Tuning a nanobody against an RNA polymerase alpha C-terminal domain

The target is an Alphaproteobacteria protein containing an RNA polymerase alpha subunit C-terminal domain.

Target sequence: MQPCDKEKTAQFDYSRLGKSFSVLSKPAQRALINNGIFTTSDLAKWTRADLAKLHGIGPSAFPKLDGILGADGLAFKR

Starting nanobody: EVQLLESGGGLVQAGDSLRLSCAASGRTDILVLMGWFRQAPGKEREFVAAILVYPGNTYYADSVKGRFTISRDNAKNTVYLQMNSLKPEDTAIYYCAAARRFTGRRYSLSSAYDYWGQGTQVTVSS

The predicted pose of the binder on its target:
Amino acid sequence: MQPCDKEKTAQFDYSRLGKSFSVLSKPAQRALINNGIFTTSDLAKWTRADLAKLHGIGPSAFPKLDGILGADGLAFKR
Amino acid sequence: EVQLLESGGGLVQAGDSLRLSCAASGRTDILVLMGWFRQAPGKEREFVAAILVYPGNTYYADSVKGRFTISRDNAKNTVYLQMNSLKPEDTAIYYCAAARRFTGRRYSLSSAYDYWGQGTQVTVSS
């Protein structure tokens, strides 16, 4: 058994993210936090392409992220 | 691929209520926004209402605010349009639409939507 992934996430502070991001997988939430993304305003500074390069951000995250941005009247940077 | 199927249209009298349904099937996990448009004879297709799949925010054309309600059943991938206090000017073919992307505030533009149903007729007699 390889418990490395569990050890990496044991003490991560997910409360730094806006509540709407809780719909994302834990790896996706960690990727956002590790890259200084805590709010929709932070997220809107990124292009979709650059965000997709982050480890932990998979294709299933983007419909949710689009909706999170859209609810605040924002979109990914062009 | 995504397919949209409208139902619930019909002939009603002014003041009546009617509920439209739009069932989505196929790759529904890619959808961000769902909505309703309508087209009366001789007029351009116009926006009626939209809902974000997540987090569920709703949007309405001014002409239907307070009378129409859009909602979604996530478990069934079905969007509803409850139409109350219907008027003859609500007579139109109603189209369900869905989008894979949400680009700013373009929910009222038909060009923002990737998938369309075949439409269901609503006729409101005076």

The site is mostly helical, taking in target S20, V23, R48, P63, K64, D66, G67, I68, G70 and A71, along with loop residues G73, L74 and A75. Numbering runs sequentially along each chain, with no antibody scheme. All structures and changes in binding here are predictions, not measurements.

Each round makes a substitution in the nanobody and compares the result with the template, the best design so far.

Problem 1. What does Y54F in CDR2 do?

Solution. Predicted binding is far weaker. Y54 hydrogen-bonds to the backbone of target S20 and lies against target V23 and I68, whereas the variant has no reliably modelled pose. Phenylalanine keeps the ring but lacks the hydroxyl, suggesting that the hydrogen bond helps position the loop.

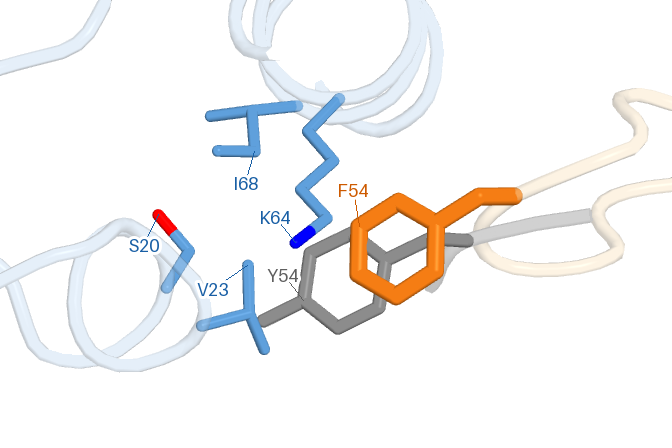
Y54F with the old side chain gray, the new one orange, and target S20, V23, K64 and I68 blue. Dashes in these pictures mark polar contacts in a single prediction; a bond that most other predictions lack is treated as absent in the text.

Problem 2. How does R101Q in CDR3 fare?

Solution. It ranks worse. R101 rests against target R48 despite their shared positive charge, and glutamine keeps the contact without the repulsion. Elsewhere, however, Y54 loses target S20 and I68, and L52 loses target A71. A new hydrogen bond from Y59 to the target G70 backbone apparently does not compensate.

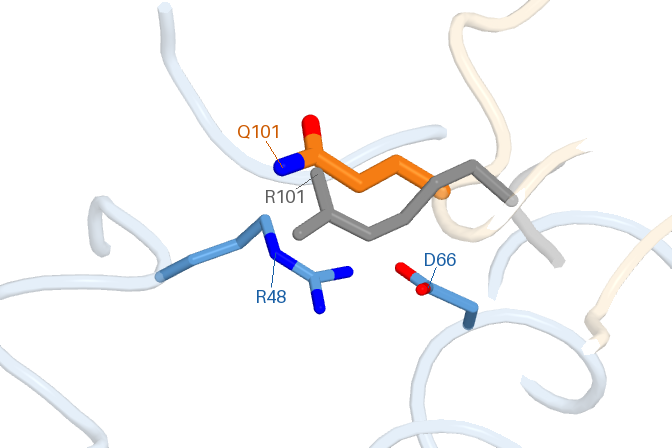
R101Q beside target R48 and D66.

Problem 3. What follows from N57I in CDR2?

Solution. The calculation strongly disfavors it. N57 sits against target A71, but with isoleucine no dependable complex emerges. Although a hydrophobic partner seems natural for alanine, the branched side chain may fit poorly, or the loop may need asparagine's polar amide.

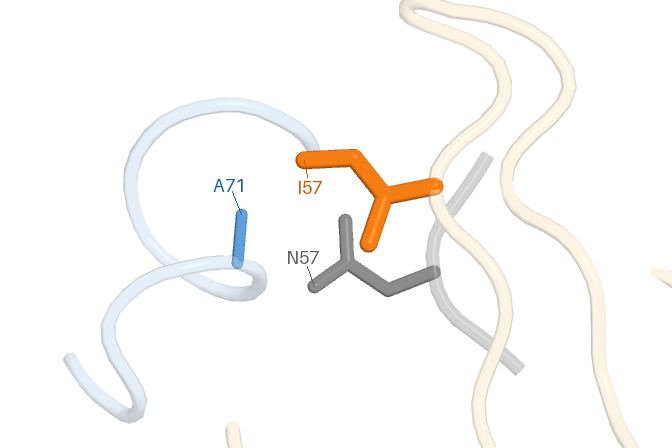
N57I beside target A71.

Problem 4. What is the effect of S110E in CDR3?

Solution. The variant is a better predicted binder and becomes the template. Neither serine nor glutamate makes a lasting contact with the target. The only new encounter brings nanobody R106 near the like-charged target R78, so contacts do not explain the gain. The added negative charge may temper this arginine-rich loop.

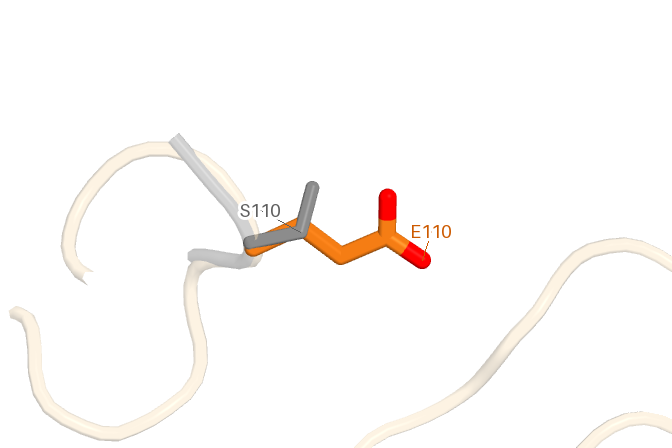
S110E, with no target residue near enough to show.

Problem 5. How does Y54F fare with E110 present?

Solution. It again ranks far worse. The template's tyrosine touches target S20, V23 and I68 and hydrogen-bonds to the S20 backbone, while phenylalanine leaves the pose uncertain. The repeat strengthens the case for the hydroxyl.

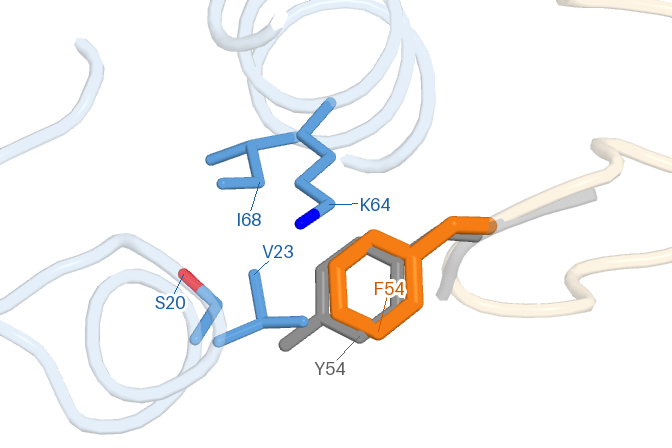
Y54F beside target S20, V23, K64 and I68.

Problem 6. What does R101W in CDR3 do?

Solution. It is predicted to destabilize the complex greatly. Arginine's contact with target R48 gives way to a model with no trustworthy pose. Tryptophan could in principle stack on an arginine, but its rigid ring may suit this charged spot less well than a flexible, polar chain.

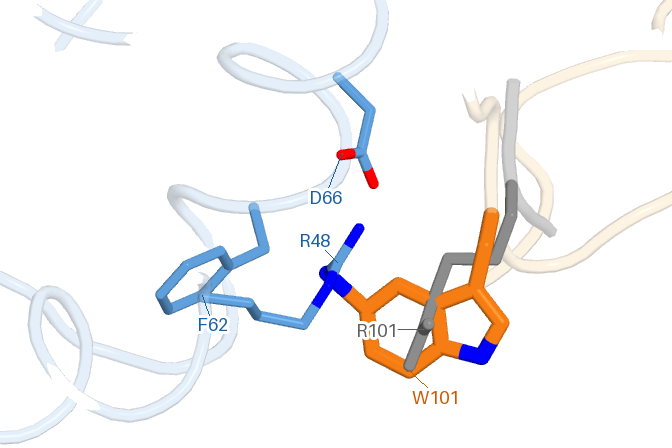
R101W beside target R48, F62 and D66.

Problem 7. How does P55S in CDR2 compare with the template?

Solution. It is a much poorer predicted binder. Proline nestles against target G67 and A71, and the serine variant cannot be placed with confidence. Serine probably sacrifices both a compact nonpolar surface and the backbone restraint next to Y54.

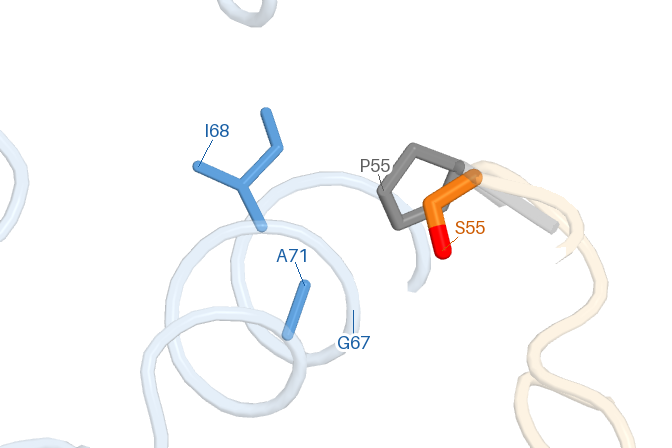
P55S laid onto the template's pose, beside target G67, I68 and A71.

Problem 8. What follows from V32A in CDR1?

Solution. Predicted binding is weaker. Valine touches target P63 and D66, but alanine reaches only P63. L52 shifts from target A71 to G67 and G70, and the F102 backbone gains a hydrogen bond to target D66. This rearrangement seems not to make up for the lost bulk.

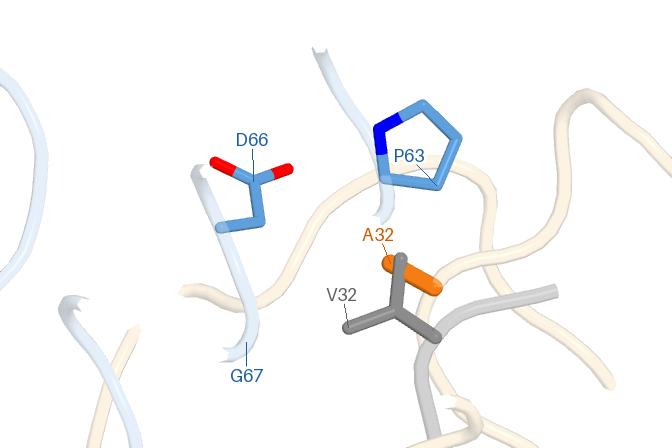
V32A beside target P63, D66 and G67.

Problem 9. What is the effect of G104I in CDR3?

Solution. The calculation disfavors it. Glycine only grazes target G70, G73 and L74, while isoleucine makes firm contact with G73, so the contacts do not account for the loss. The loop may need a backbone shape that glycine adopts more easily.

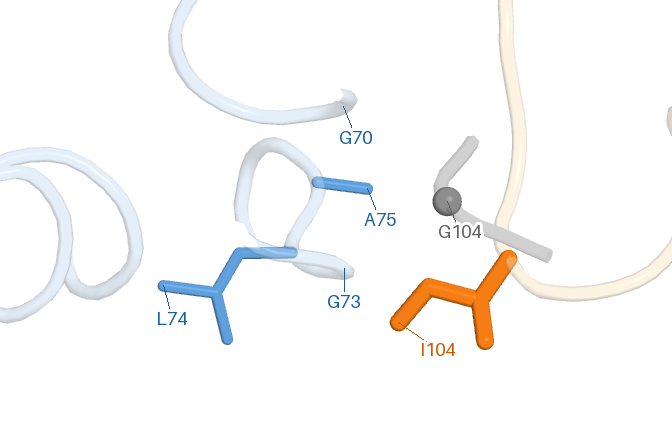
G104I beside target G70, G73, L74 and A75.

Problem 10. How does V32I in CDR1 fare?

Solution. It ranks far worse. Valine fits against target P63 and D66, yet a single extra carbon leaves no credible pose. Since alanine also loses ground, the space seems closely matched to valine.

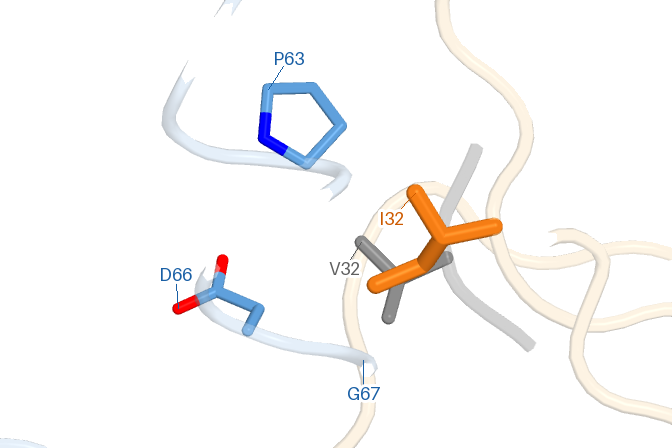
V32I beside target P63, D66 and G67.

Problem 11. What does Y54S in CDR2 do?

Solution. Predicted binding is much weaker, and the pose is unresolved. Serine has a hydroxyl but is probably too short to reach the target S20 backbone or cover V23 and I68 as tyrosine does. Together with Y54F, this suggests that ring and hydroxyl are needed together.

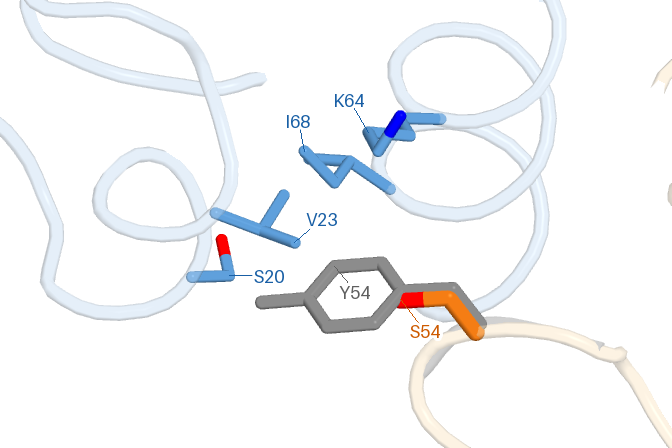
Y54S laid onto the template's pose, beside target S20, V23, K64 and I68.

Problem 12. What follows from L52F in CDR2?

Solution. It is strongly disfavored by the calculation. Leucine touches target A71, and phenylalanine spreads onto G67 and G70 as well. Y59 gains a hydrogen bond to the target A71 backbone, but P55 loses target G67. The ring may wedge its neighbor off the helix, so broader contact need not mean better fit.

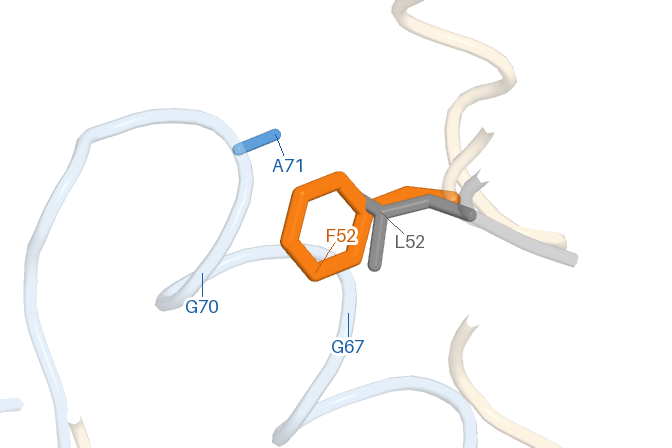
L52F beside target G67, G70 and A71.

Problem 13. How does R101D in CDR3 compare with the template?

Solution. It is a poorer predicted binder. Reversing the charge might seem to invite a salt bridge with target R48, but aspartate only brushes R48 and D66, and arginine's packing on R48 is lost. Aspartate may be too short, and the acidic D66 may repel it.

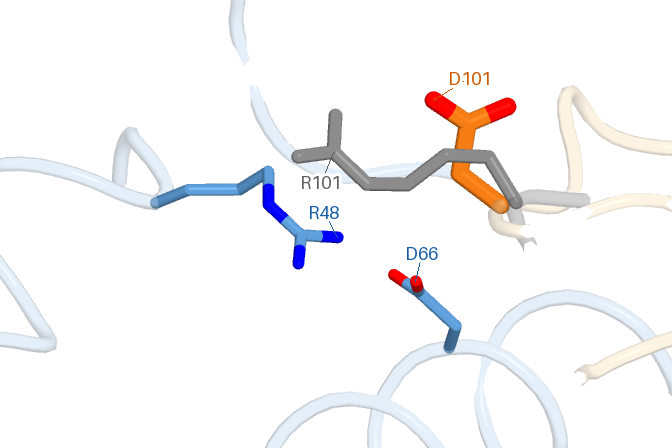
R101D beside target R48 and D66.

Problem 14. What is the effect of V32W in CDR1?

Solution. The variant ranks far worse and has no well-defined pose. Tryptophan presumably overfills the space that valine occupies against target P63 and D66, in line with the isoleucine result.

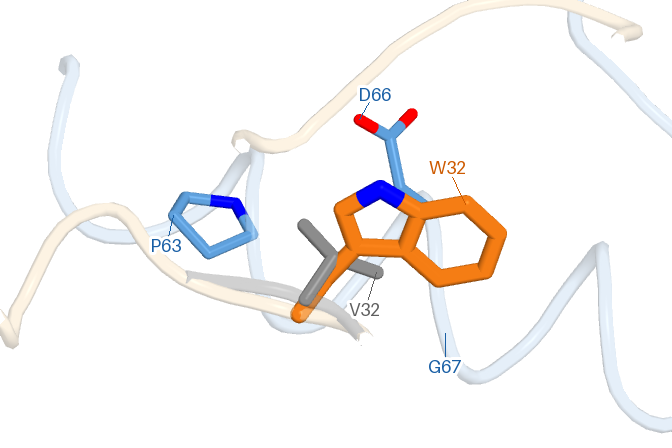
V32W laid onto the template's pose, beside target P63, D66 and G67.

Problem 15. What does T103D in CDR3 do?

Solution. Predicted binding is far stronger, and this variant, which keeps E110, becomes the template. Threonine skims target L74 and A75, and aspartate just as lightly skims these and G73, which hardly explains so large a gain. Aspartate may steady the loop or offset the nanobody's nearby arginines.

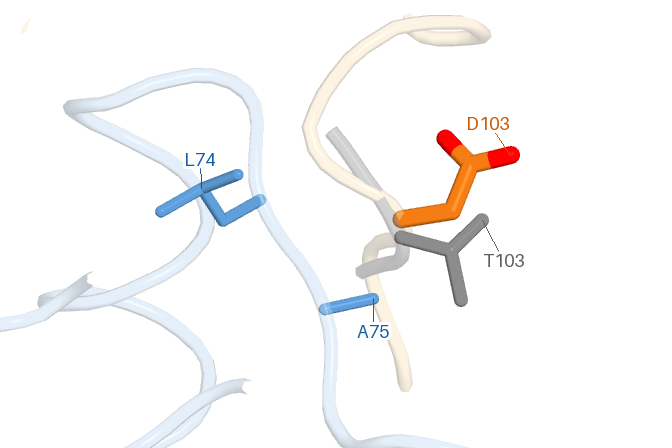
T103D beside target L74 and A75.

Problem 16. How does P55L in CDR2 fare?

Solution. It is predicted to destabilize the complex severely. Proline contacts target G67 and A71, whereas leucine contacts V23, G67 and I68. Y54 moves to target P63 and K64, giving up V23, S20 and the hydrogen bond. Leucine appears to displace the tyrosine, and serine's poor showing also points to a need for proline's shape.

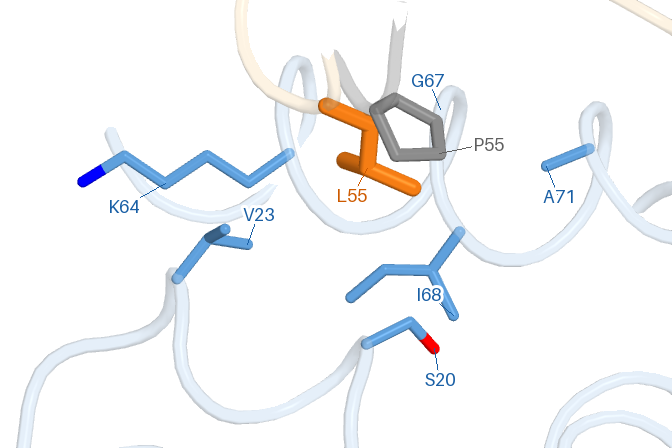
P55L beside target S20, V23, K64, G67, I68 and A71.

Problem 17. What follows from R101I in CDR3?

Solution. It ranks far worse. Isoleucine scarcely reaches target R48, against which arginine packs. Every replacement tried here loses ground, the hydrophobic ones most, suggesting that a long, flexible, polar side chain is worth the nearby like charge.

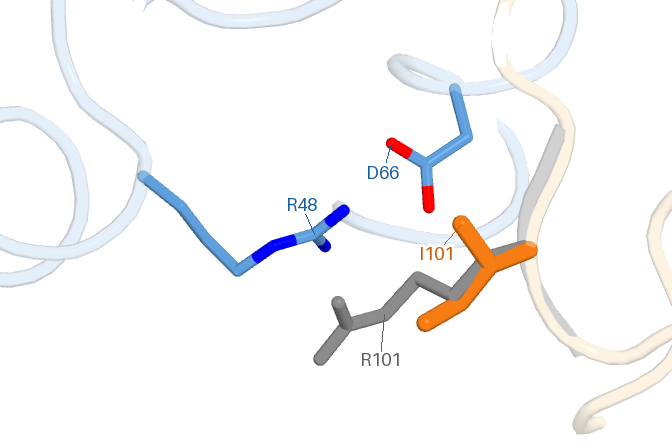
R101I beside target R48 and D66.

The best design overall is T103D+S110E. It ranks far better than the starting nanobody, and its interface is modelled with confidence.

Final nanobody: EVQLLESGGGLVQAGDSLRLSCAASGRTDILVLMGWFRQAPGKEREFVAAILVYPGNTYYADSVKGRFTISRDNAKNTVYLQMNSLKPEDTAIYYCAAARRFDGRRYSLESAYDYWGQGTQVTVSS

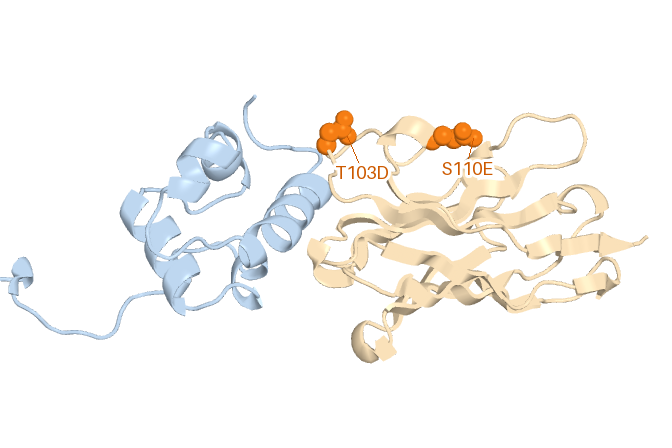
The final complex, with the target pale blue, the nanobody pale orange, and the T103D+S110E side chains as orange spheres.

Against this target, the predictions favor a close fit to the helical surface, carried largely by CDR2. Nanobody position 54 calls for tyrosine, whose ring covers target V23 and I68 while it hydrogen-bonds to the S20 backbone. Proline at 55 suits target G67 and A71, and leucine at 52 and asparagine at 57 flank A71. In CDR1, valine at 32 appears to be the size that target P63 and D66 accommodate. In CDR3, arginine remains the preferred partner at 101 for target R48, and glycine is preferred to isoleucine at 104. F102 lies on target G70, though no round tests it.

The predicted gains come from acidic side chains at 103 and 110, which have little or no contact with the target, so their mechanism is uncertain. The same charge is disfavored at 101. The predictions also argue against extra bulk at 32, 52 or 55, trimming valine 32 or tyrosine 54, and hydrophobic replacements at 57 or 101.